# Recognition of a Brevundimonas DUF4019 protein by a minibinder

The target is a DUF4019 domain-containing protein from Brevundimonas.

Target sequence: MKTFLAPLALCMALHAGSAAAQQDSTPPMSPQAVAEMTPLADAFFRSLQSGDSSKAFRELFAGTLMEGKQDELQTLITQTNVYLDAYGTLTSWSMIRSDCLSPTYCRAIFQVENKNGPMFYTLTVHRRAGVWMTSSIFLTDRGQAFFDLPN

Starting minibinder sequence: SLYERQKEVSEEIVESIERKIESGELDDYDVFLDIYEEDGNLELVLRIESFDGDRVEFINRVDRNGSVSMDLEI

Co-folded model of the target and the binder:
Amino acid sequence: MKTFLAPLALCMALHAGSAAAQQDSTPPMSPQAVAEMTPLADAFFRSLQSGDSSKAFRELFAGTLMEGKQDELQTLITQTNVYLDAYGTLTSWSMIRSDCLSPTYCRAIFQVENKNGPMFYTLTVHRRAGVWMTSSIFLTDRGQAFFDLPN
Amino acid sequence: SLYERQKEVSEEIVESIERKIESGELDDYDVFLDIYEEDGNLELVLRIESFDGDRVEFINRVDRNGSVSMDLEI
Repeated sequence: MKTFLAPLALCMALHAGSAAAQQDSTPPMSPQAVAEMTPLADAFFRSLQSGDSSKAFRELFAGTLMEGKQDELQTLITQTNVYLDAYGTLTSWSMIRSDCLSPTYCRAIFQVENKNGPMFYTLTVHRRAGVWMTSSIFLTDRGQAFFDLPN
Repeated sequence: SLYERQKEVSEEIVESIERKIESGELDDYDVFLDIYEEDGNLELVLRIESFDGDRVEFINRVDRNGSVSMDLEI
């Protein structure tokens, strides 16, 4: 008669499983997707850290239609240099969030530490023919935009 | 200030692109280029579209408090 406590533990297990199934946010990048795109991001931020933003952006968009878009690319480089001059040398970076519309289309948000404060870079990436390529970049100093994102 | 520096650089970019339009360098493209300044906010928009419909859009925004956002989308 004292062995009837087992049903309570079973009910709690089922309840925990149901709670996990109710998440409604877009899923993060898989660990494999993170590992596959990390060399692209690291190369980009290392080039920015070295002061070569032209190399940083040209390599970030290599293999994309941006290879034919020199005026747009130069505008991005020139405007980014103004911000790098104000915020100073990059000291570190880390991915603080990612989410995916599909397994092959994701955004990754990086907090980038600079001498004079953080900046936030969002890289939107898509996987095509086994290779992750950049589809957009967004840069802001306002991390507050990201606190309103669903968990 | 960052606002004033970005305004100077944005005006230089506009002048450079306008020279390319005048020289015919961009004749094969549909070009939208604009700079908006209102109520302490500056925005530069550059969009160059091929006739095949390949489009890249660049937007940079800065305010007098030094708040920034910059976006390039393929």

The structures and changes in binding described here are all predictions, and none has been measured.

## The first helix and the pairing strand

The variant L2I is predicted to bind better than the starting design. Near the start of the binder's first helix, leucine rests against the target's Y83, while isoleucine also reaches A86. This wider nonpolar contact may explain the gain, and the variant becomes the working design.

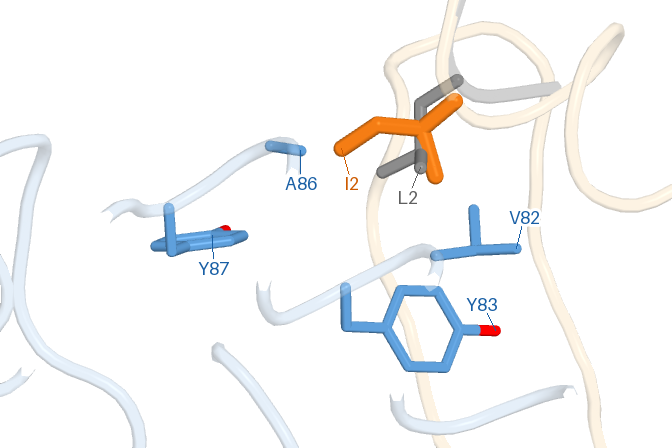
L2I beside the target's V82, Y83, A86 and Y87, with the old side chain gray, the new one orange and target residues blue. In every panel, a dashed line is a polar contact in that particular model; the description keeps to bonds found in a majority of the models.

With M70L and L72F, the binder is predicted to bind more weakly. Both lie on its fourth strand, whose backbone pairs with a target strand. L70 loses methionine's packing against the target's L139, and F72 trades target M66 for E72, L73 and I137. The backbone hydrogen bonds survive, which suggests a problem of side-chain fit. The pair is dropped.

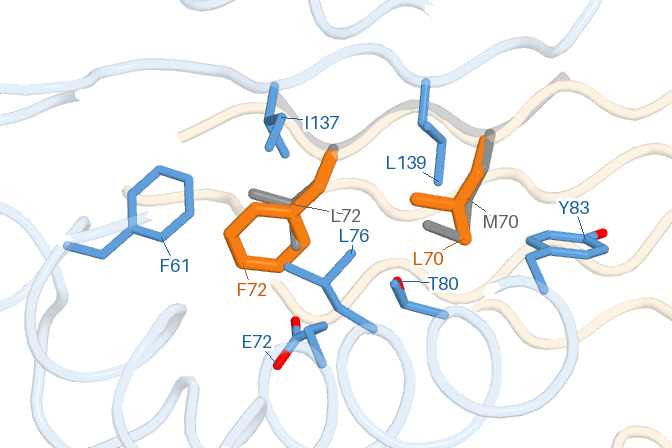
M70L and L72F among the target's F61, L76, Y83, I137 and L139.

Combining I2D with V56E is expected to give a much weaker binder. In the working design, I2 meets the target's Y83 and A86, and V56, on the third strand, meets M66, K69 and E72. The variant cannot be placed reliably on the target. Either new charge could be costly on these partly nonpolar surfaces.

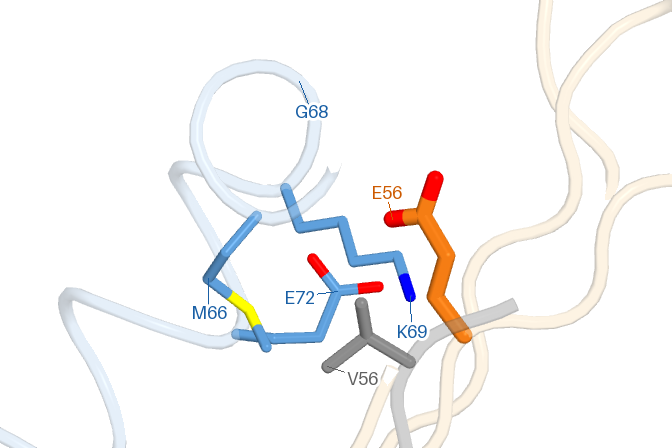
V56E near the target's M66, K69 and E72.

The Y29W and V68A variant is predicted to bind far worse. On the first strand, tryptophan leans on the target's K69, which tyrosine only grazes. On the fourth, alanine retains backbone hydrogen bonds to target T140 and D141 but no longer packs against them. An underfilled site is a plausible cause, although the tryptophan may contribute.

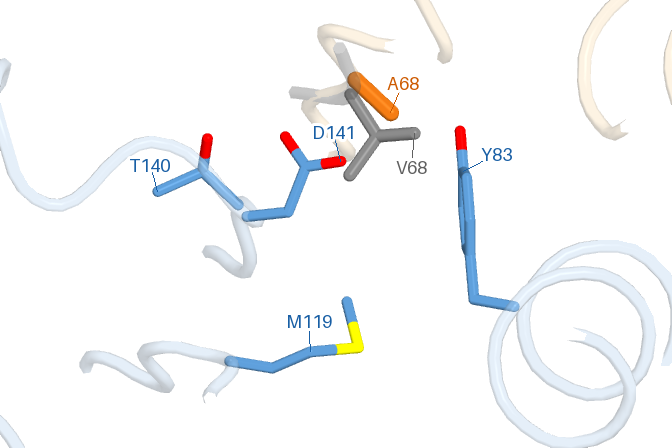
V68A with the target's Y83, M119, T140 and D141.

Together, D54Y and E73W make a design that is predicted to bind much more weakly. The loop tyrosine keeps aspartate's contact with target L65, adds a hydrogen bond to its backbone and reaches K69. The fourth-strand tryptophan meets target S136, as glutamate does. Although binder M70 loses touch with target Q79, the contacts leave so large a decline unexplained.

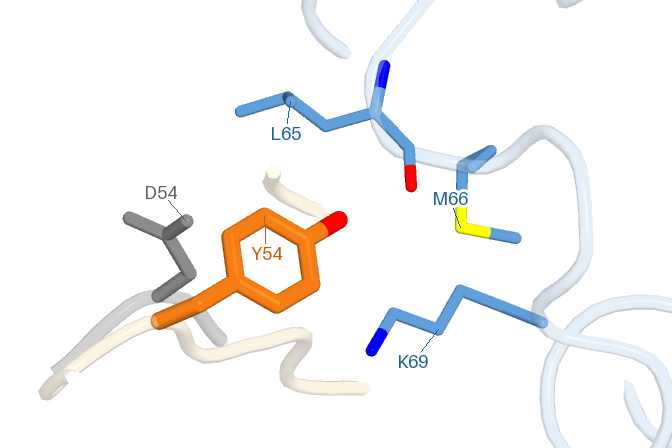
D54Y beside the target's L65, M66 and K69.

## Around the target's Q79 and Y83

The variant carrying V68I and M70L is predicted to bind more tightly. I68 sits against the target's Y83, T140 and D141, as valine does, and its extra carbon may fill that space more completely. L70 gives up packing with target L139 but keeps their backbone pairing and still meets L76, Q79, T80 and Y83. Neither mutation can be credited alone, and both join I2 in the working design.

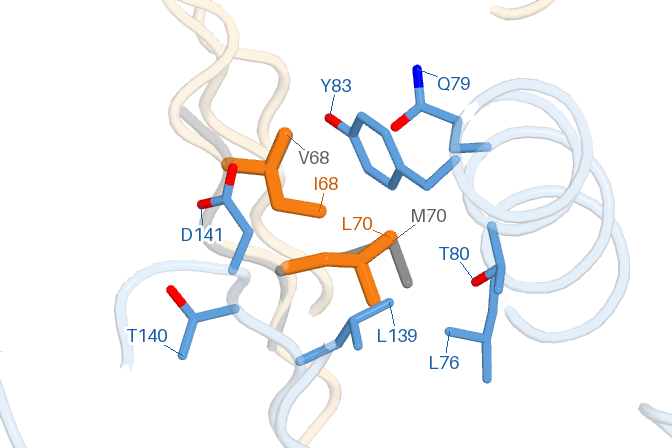
V68I and M70L against the target's L76, Q79, T80, Y83, L139, T140 and D141.

Introducing N60H and R61K on the third strand yields a variant predicted to bind far worse. Histidine reproduces asparagine's hydrogen bonds to target Q79 and Y83, and position 61 stays at the fringe of Y83. However, binder Q6 loses a hydrogen bond to Q79, so the bulkier ring may disturb the surrounding polar network.

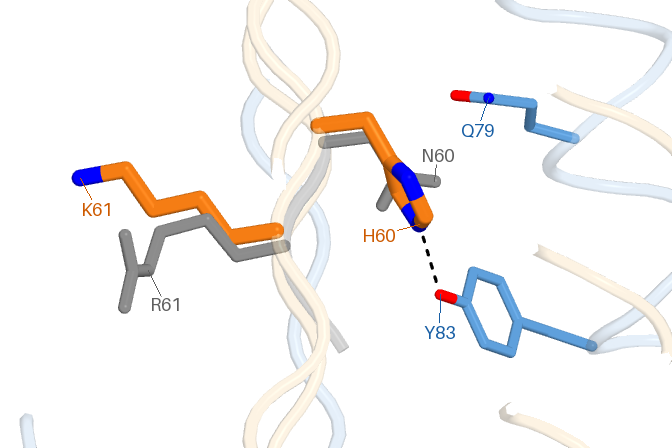
N60H and R61K near the target's Q79 and Y83.

I2Y with Q6S, both in the first helix, is expected to make a much weaker binder. Tyrosine covers the same target residues as isoleucine, Y83 and A86. Serine still hydrogen-bonds to target Q79 and Y83, but lacks glutamine's bond to the Q79 backbone and its packing against Q79 and V82. Binder I13 also loses contact with target T78 and Q79, suggesting a less closely seated helix.

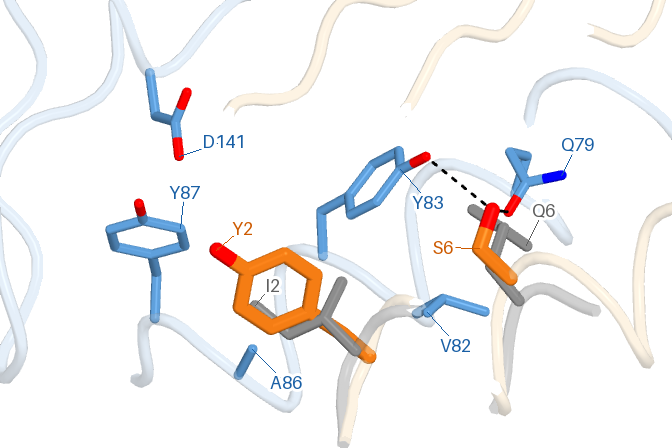
I2Y and Q6S with the target's Q79, V82, Y83, A86 and Y87.

The Q6R and I48V variant is predicted to bind much more weakly. No dependable model of its complex emerges, so its contacts are unknown. Arginine may be too long for glutamine's place among target Q79, V82 and Y83, while valine shortens a second-strand side chain that rests on target E72.

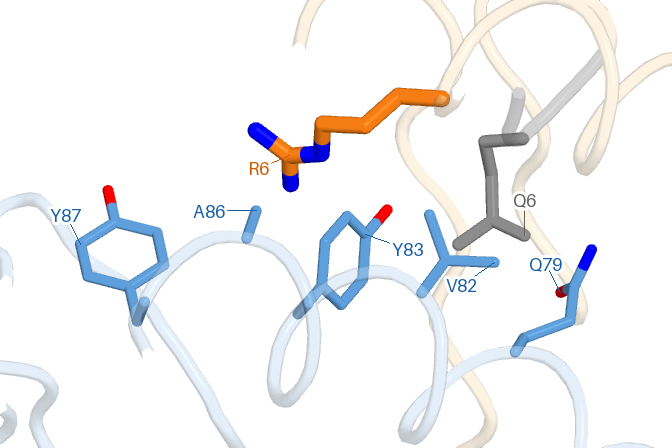
Q6R, overlaid on the working design's pose, near the target's Q79, V82 and Y83.

With Q6H and L72F, the design is predicted to bind far worse. Histidine retains only hydrogen bonding to target Q79, abandoning V82 and Y83. Phenylalanine keeps leucine's partners and adds target E72, L73 and I137. Both variants containing F72 fare poorly despite its wider reach, but each carries another mutation, so the ring's own effect is uncertain.

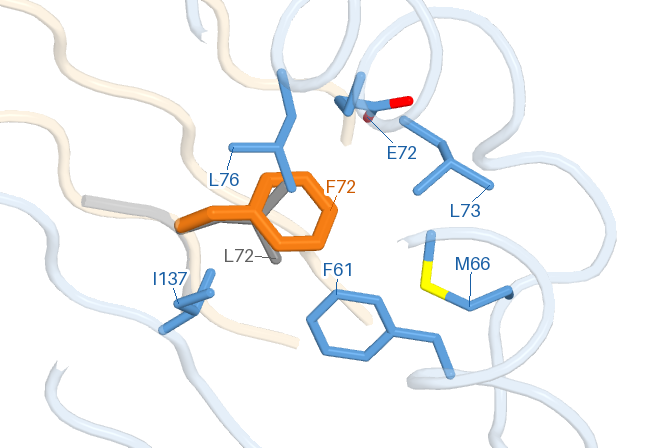
L72F among the target's F61, M66, E72, L73, L76 and I137.

## Along the edge of the target's sheet

On its own, I68S is expected to produce a much weaker binder. Serine keeps the backbone hydrogen bonds to target T140 and D141 and gains a bond to Y83, but stops packing against T140 and D141. Binder Q6 meanwhile loses hydrogen bonds to target Q79 and Y83. As the alanine variant also suggests, position 68 seems to need nonpolar bulk, for which a new hydrogen bond is a poor substitute.

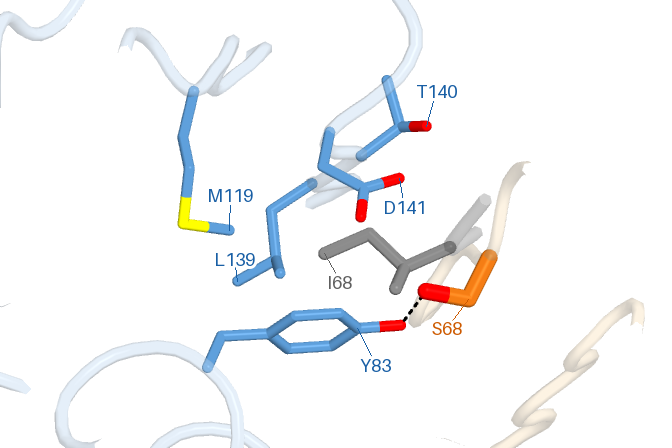
I68S beside the target's Y83, L139, T140 and D141.

The pair I68V and L72M gives a variant predicted to bind far more weakly. Valine has the same target partners as isoleucine. Methionine stays against target M66 and L76 but loses F61. Leucine's branched end may suit that hydrophobic patch better than a flexible chain does, although the smaller residue at 68 may share responsibility.

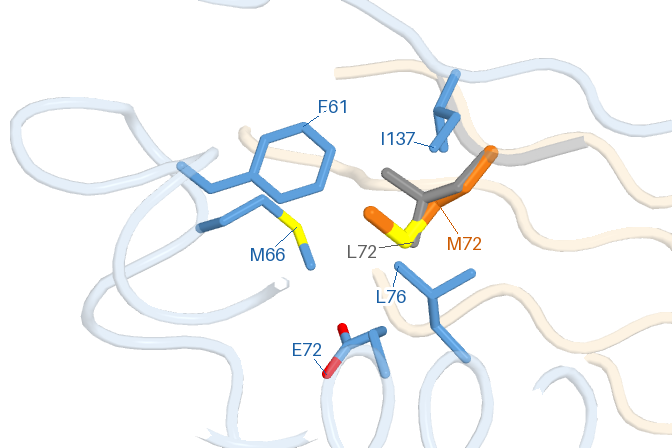
L72M with the target's F61, M66, L76 and I137.

A binder bearing L72H and I74V is predicted to bind much worse. Histidine preserves leucine's contacts and adds packing with target I137, but places a polar ring among F61, M66 and L76, where shedding water is probably costly. At the binder's C terminus, the shorter valine no longer reaches target T64. Either change could matter.

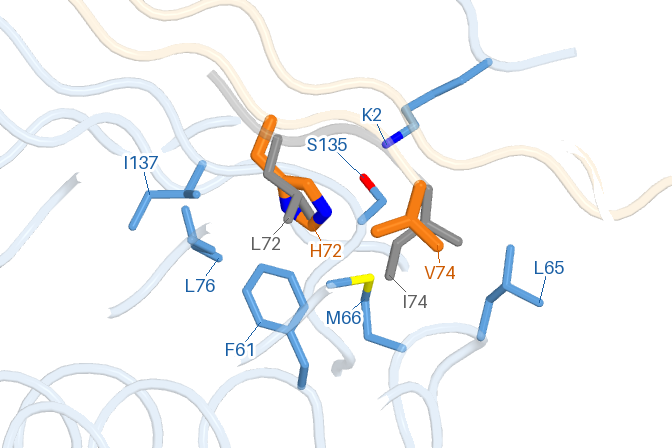
L72H and I74V among the target's F61, L65, M66, L76, S135 and I137.

The G66F variant is expected to be a far weaker binder. This fourth-strand position only skims target Y87 and D141, with or without the ring. Along the binder's helix, R5, Q6 and I17 lose interactions with target V82, Q79 and D71, respectively. Glycine may allow a backbone shape that phenylalanine resists, making the effect indirect.

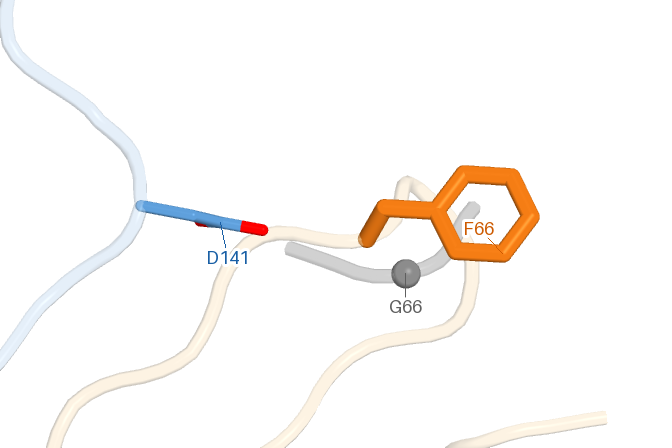
G66F near the target's D141.

## The acidic patch at the target's D71 and E72

With K20R in the first helix, the binder is predicted to bind worse. Arginine maintains the salt bridge to target D71 but loses lysine's packing against it, and binder I17 loses contact with D71 too. The charge is unchanged, so side-chain shape appears to count here as well.

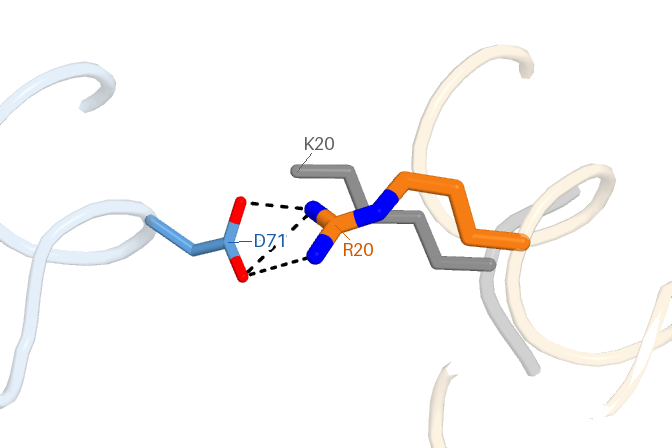
K20R beside the target's D71.

The second-strand mutation I48N gives a design predicted to bind much more weakly. Isoleucine lies against target E72, whereas the asparagine variant has no trustworthy bound arrangement. Glutamate has a nonpolar stem that a hydrophobic neighbor can cover, and asparagine may do this poorly or unsettle the binder's own fold. The working design still carries only L2I, V68I and M70L.

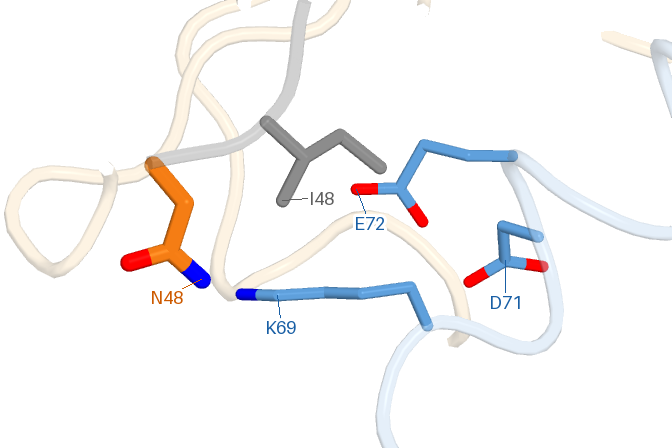
I48N, overlaid on the working design's pose, near the target's K69, D71 and E72.

## The binder's C terminus and helix face

The D71L and I74M variant is predicted to bind better. On the binder's fourth strand, leucine replaces a charged aspartate against target F138, plausibly a better match for an aromatic ring. The terminal methionine keeps isoleucine's contacts with target F61, T64, L65, M66 and S135, including the backbone pairing with S135. Their separate contributions are unknown, and both enter the working design.

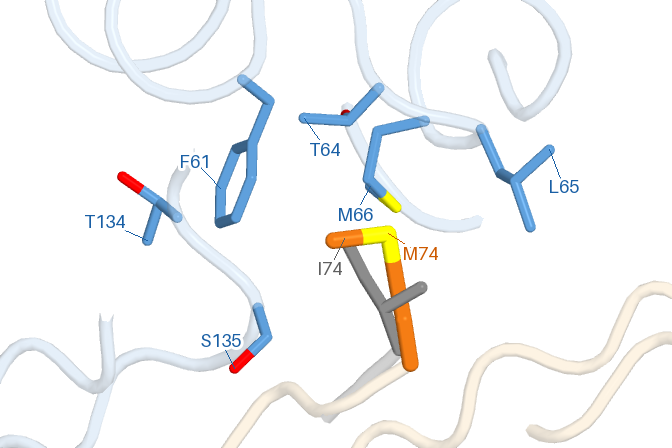
I74M among the target's F61, T64, L65, M66 and S135.

With Q6V and I13D in the first helix, predicted binding is about unchanged. Valine stays against target V82 and Y83 but forfeits glutamine's hydrogen bonds. Aspartate exchanges isoleucine's packing against target T75, T78 and Q79 for hydrogen bonds to T78 and Q79. The changes may offset each other, so glutamine at position 6 does not appear indispensable. Neither mutation is kept.

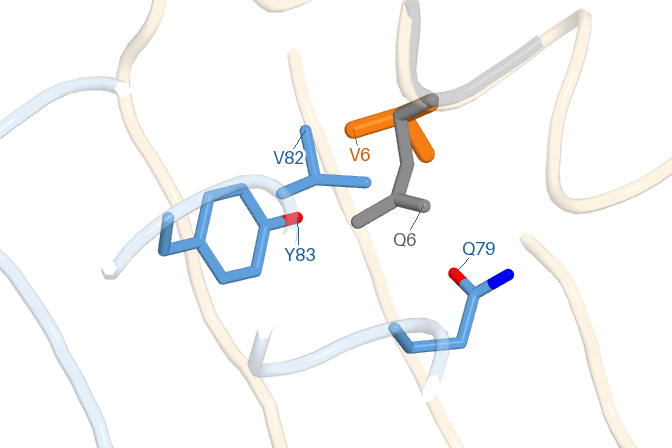
Q6V beside the target's Q79, V82 and Y83.

## The interface as a whole

The best design carries L2I, V68I, M70L, D71L and I74M. It is predicted to bind far more tightly than the starting design, and its interface is modelled with confidence.

Its sequence: SIYERQKEVSEEIVESIERKIESGELDDYDVFLDIYEEDGNLELVLRIESFDGDRVEFINRVDRNGSISLLLEM

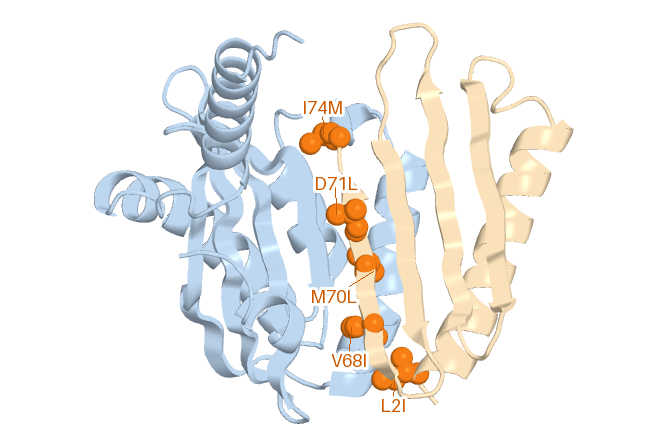
The whole complex, with the target pale blue, the binder pale orange and the side chains that differ from the start as orange spheres.

The predictions favor a binder strand that hydrogen-bonds to the backbone of target S135, I137 and L139 and covers the neighboring surface with medium-sized nonpolar side chains. Binder I68 and L70 meet target Y83, L71 lies against F138, and L72 and M74 share the patch around F61 and M66. Of these, only position 68 is tested alone, so the other preferences rest on paired mutations.

Against the target's helical surface, the predictions favor isoleucine at binder position 2, beside Y83 and A86, and at 48, beside E72, with lysine at 20 for the salt bridge to D71. Target Q79 and Y83 appear to want hydrogen-bonding partners, supplied here by binder Q6 and N60, although another arrangement along the helix does about as well.

The changes to avoid, on these predictions, are a small or polar residue at binder position 68, asparagine at 48, arginine at 20 and a bulky replacement for G66. With less certainty, the same goes for rings or methionine at 72 and acidic residues at 2 and 56. Throughout, suitable shape and polarity seem to matter more than reaching additional target residues.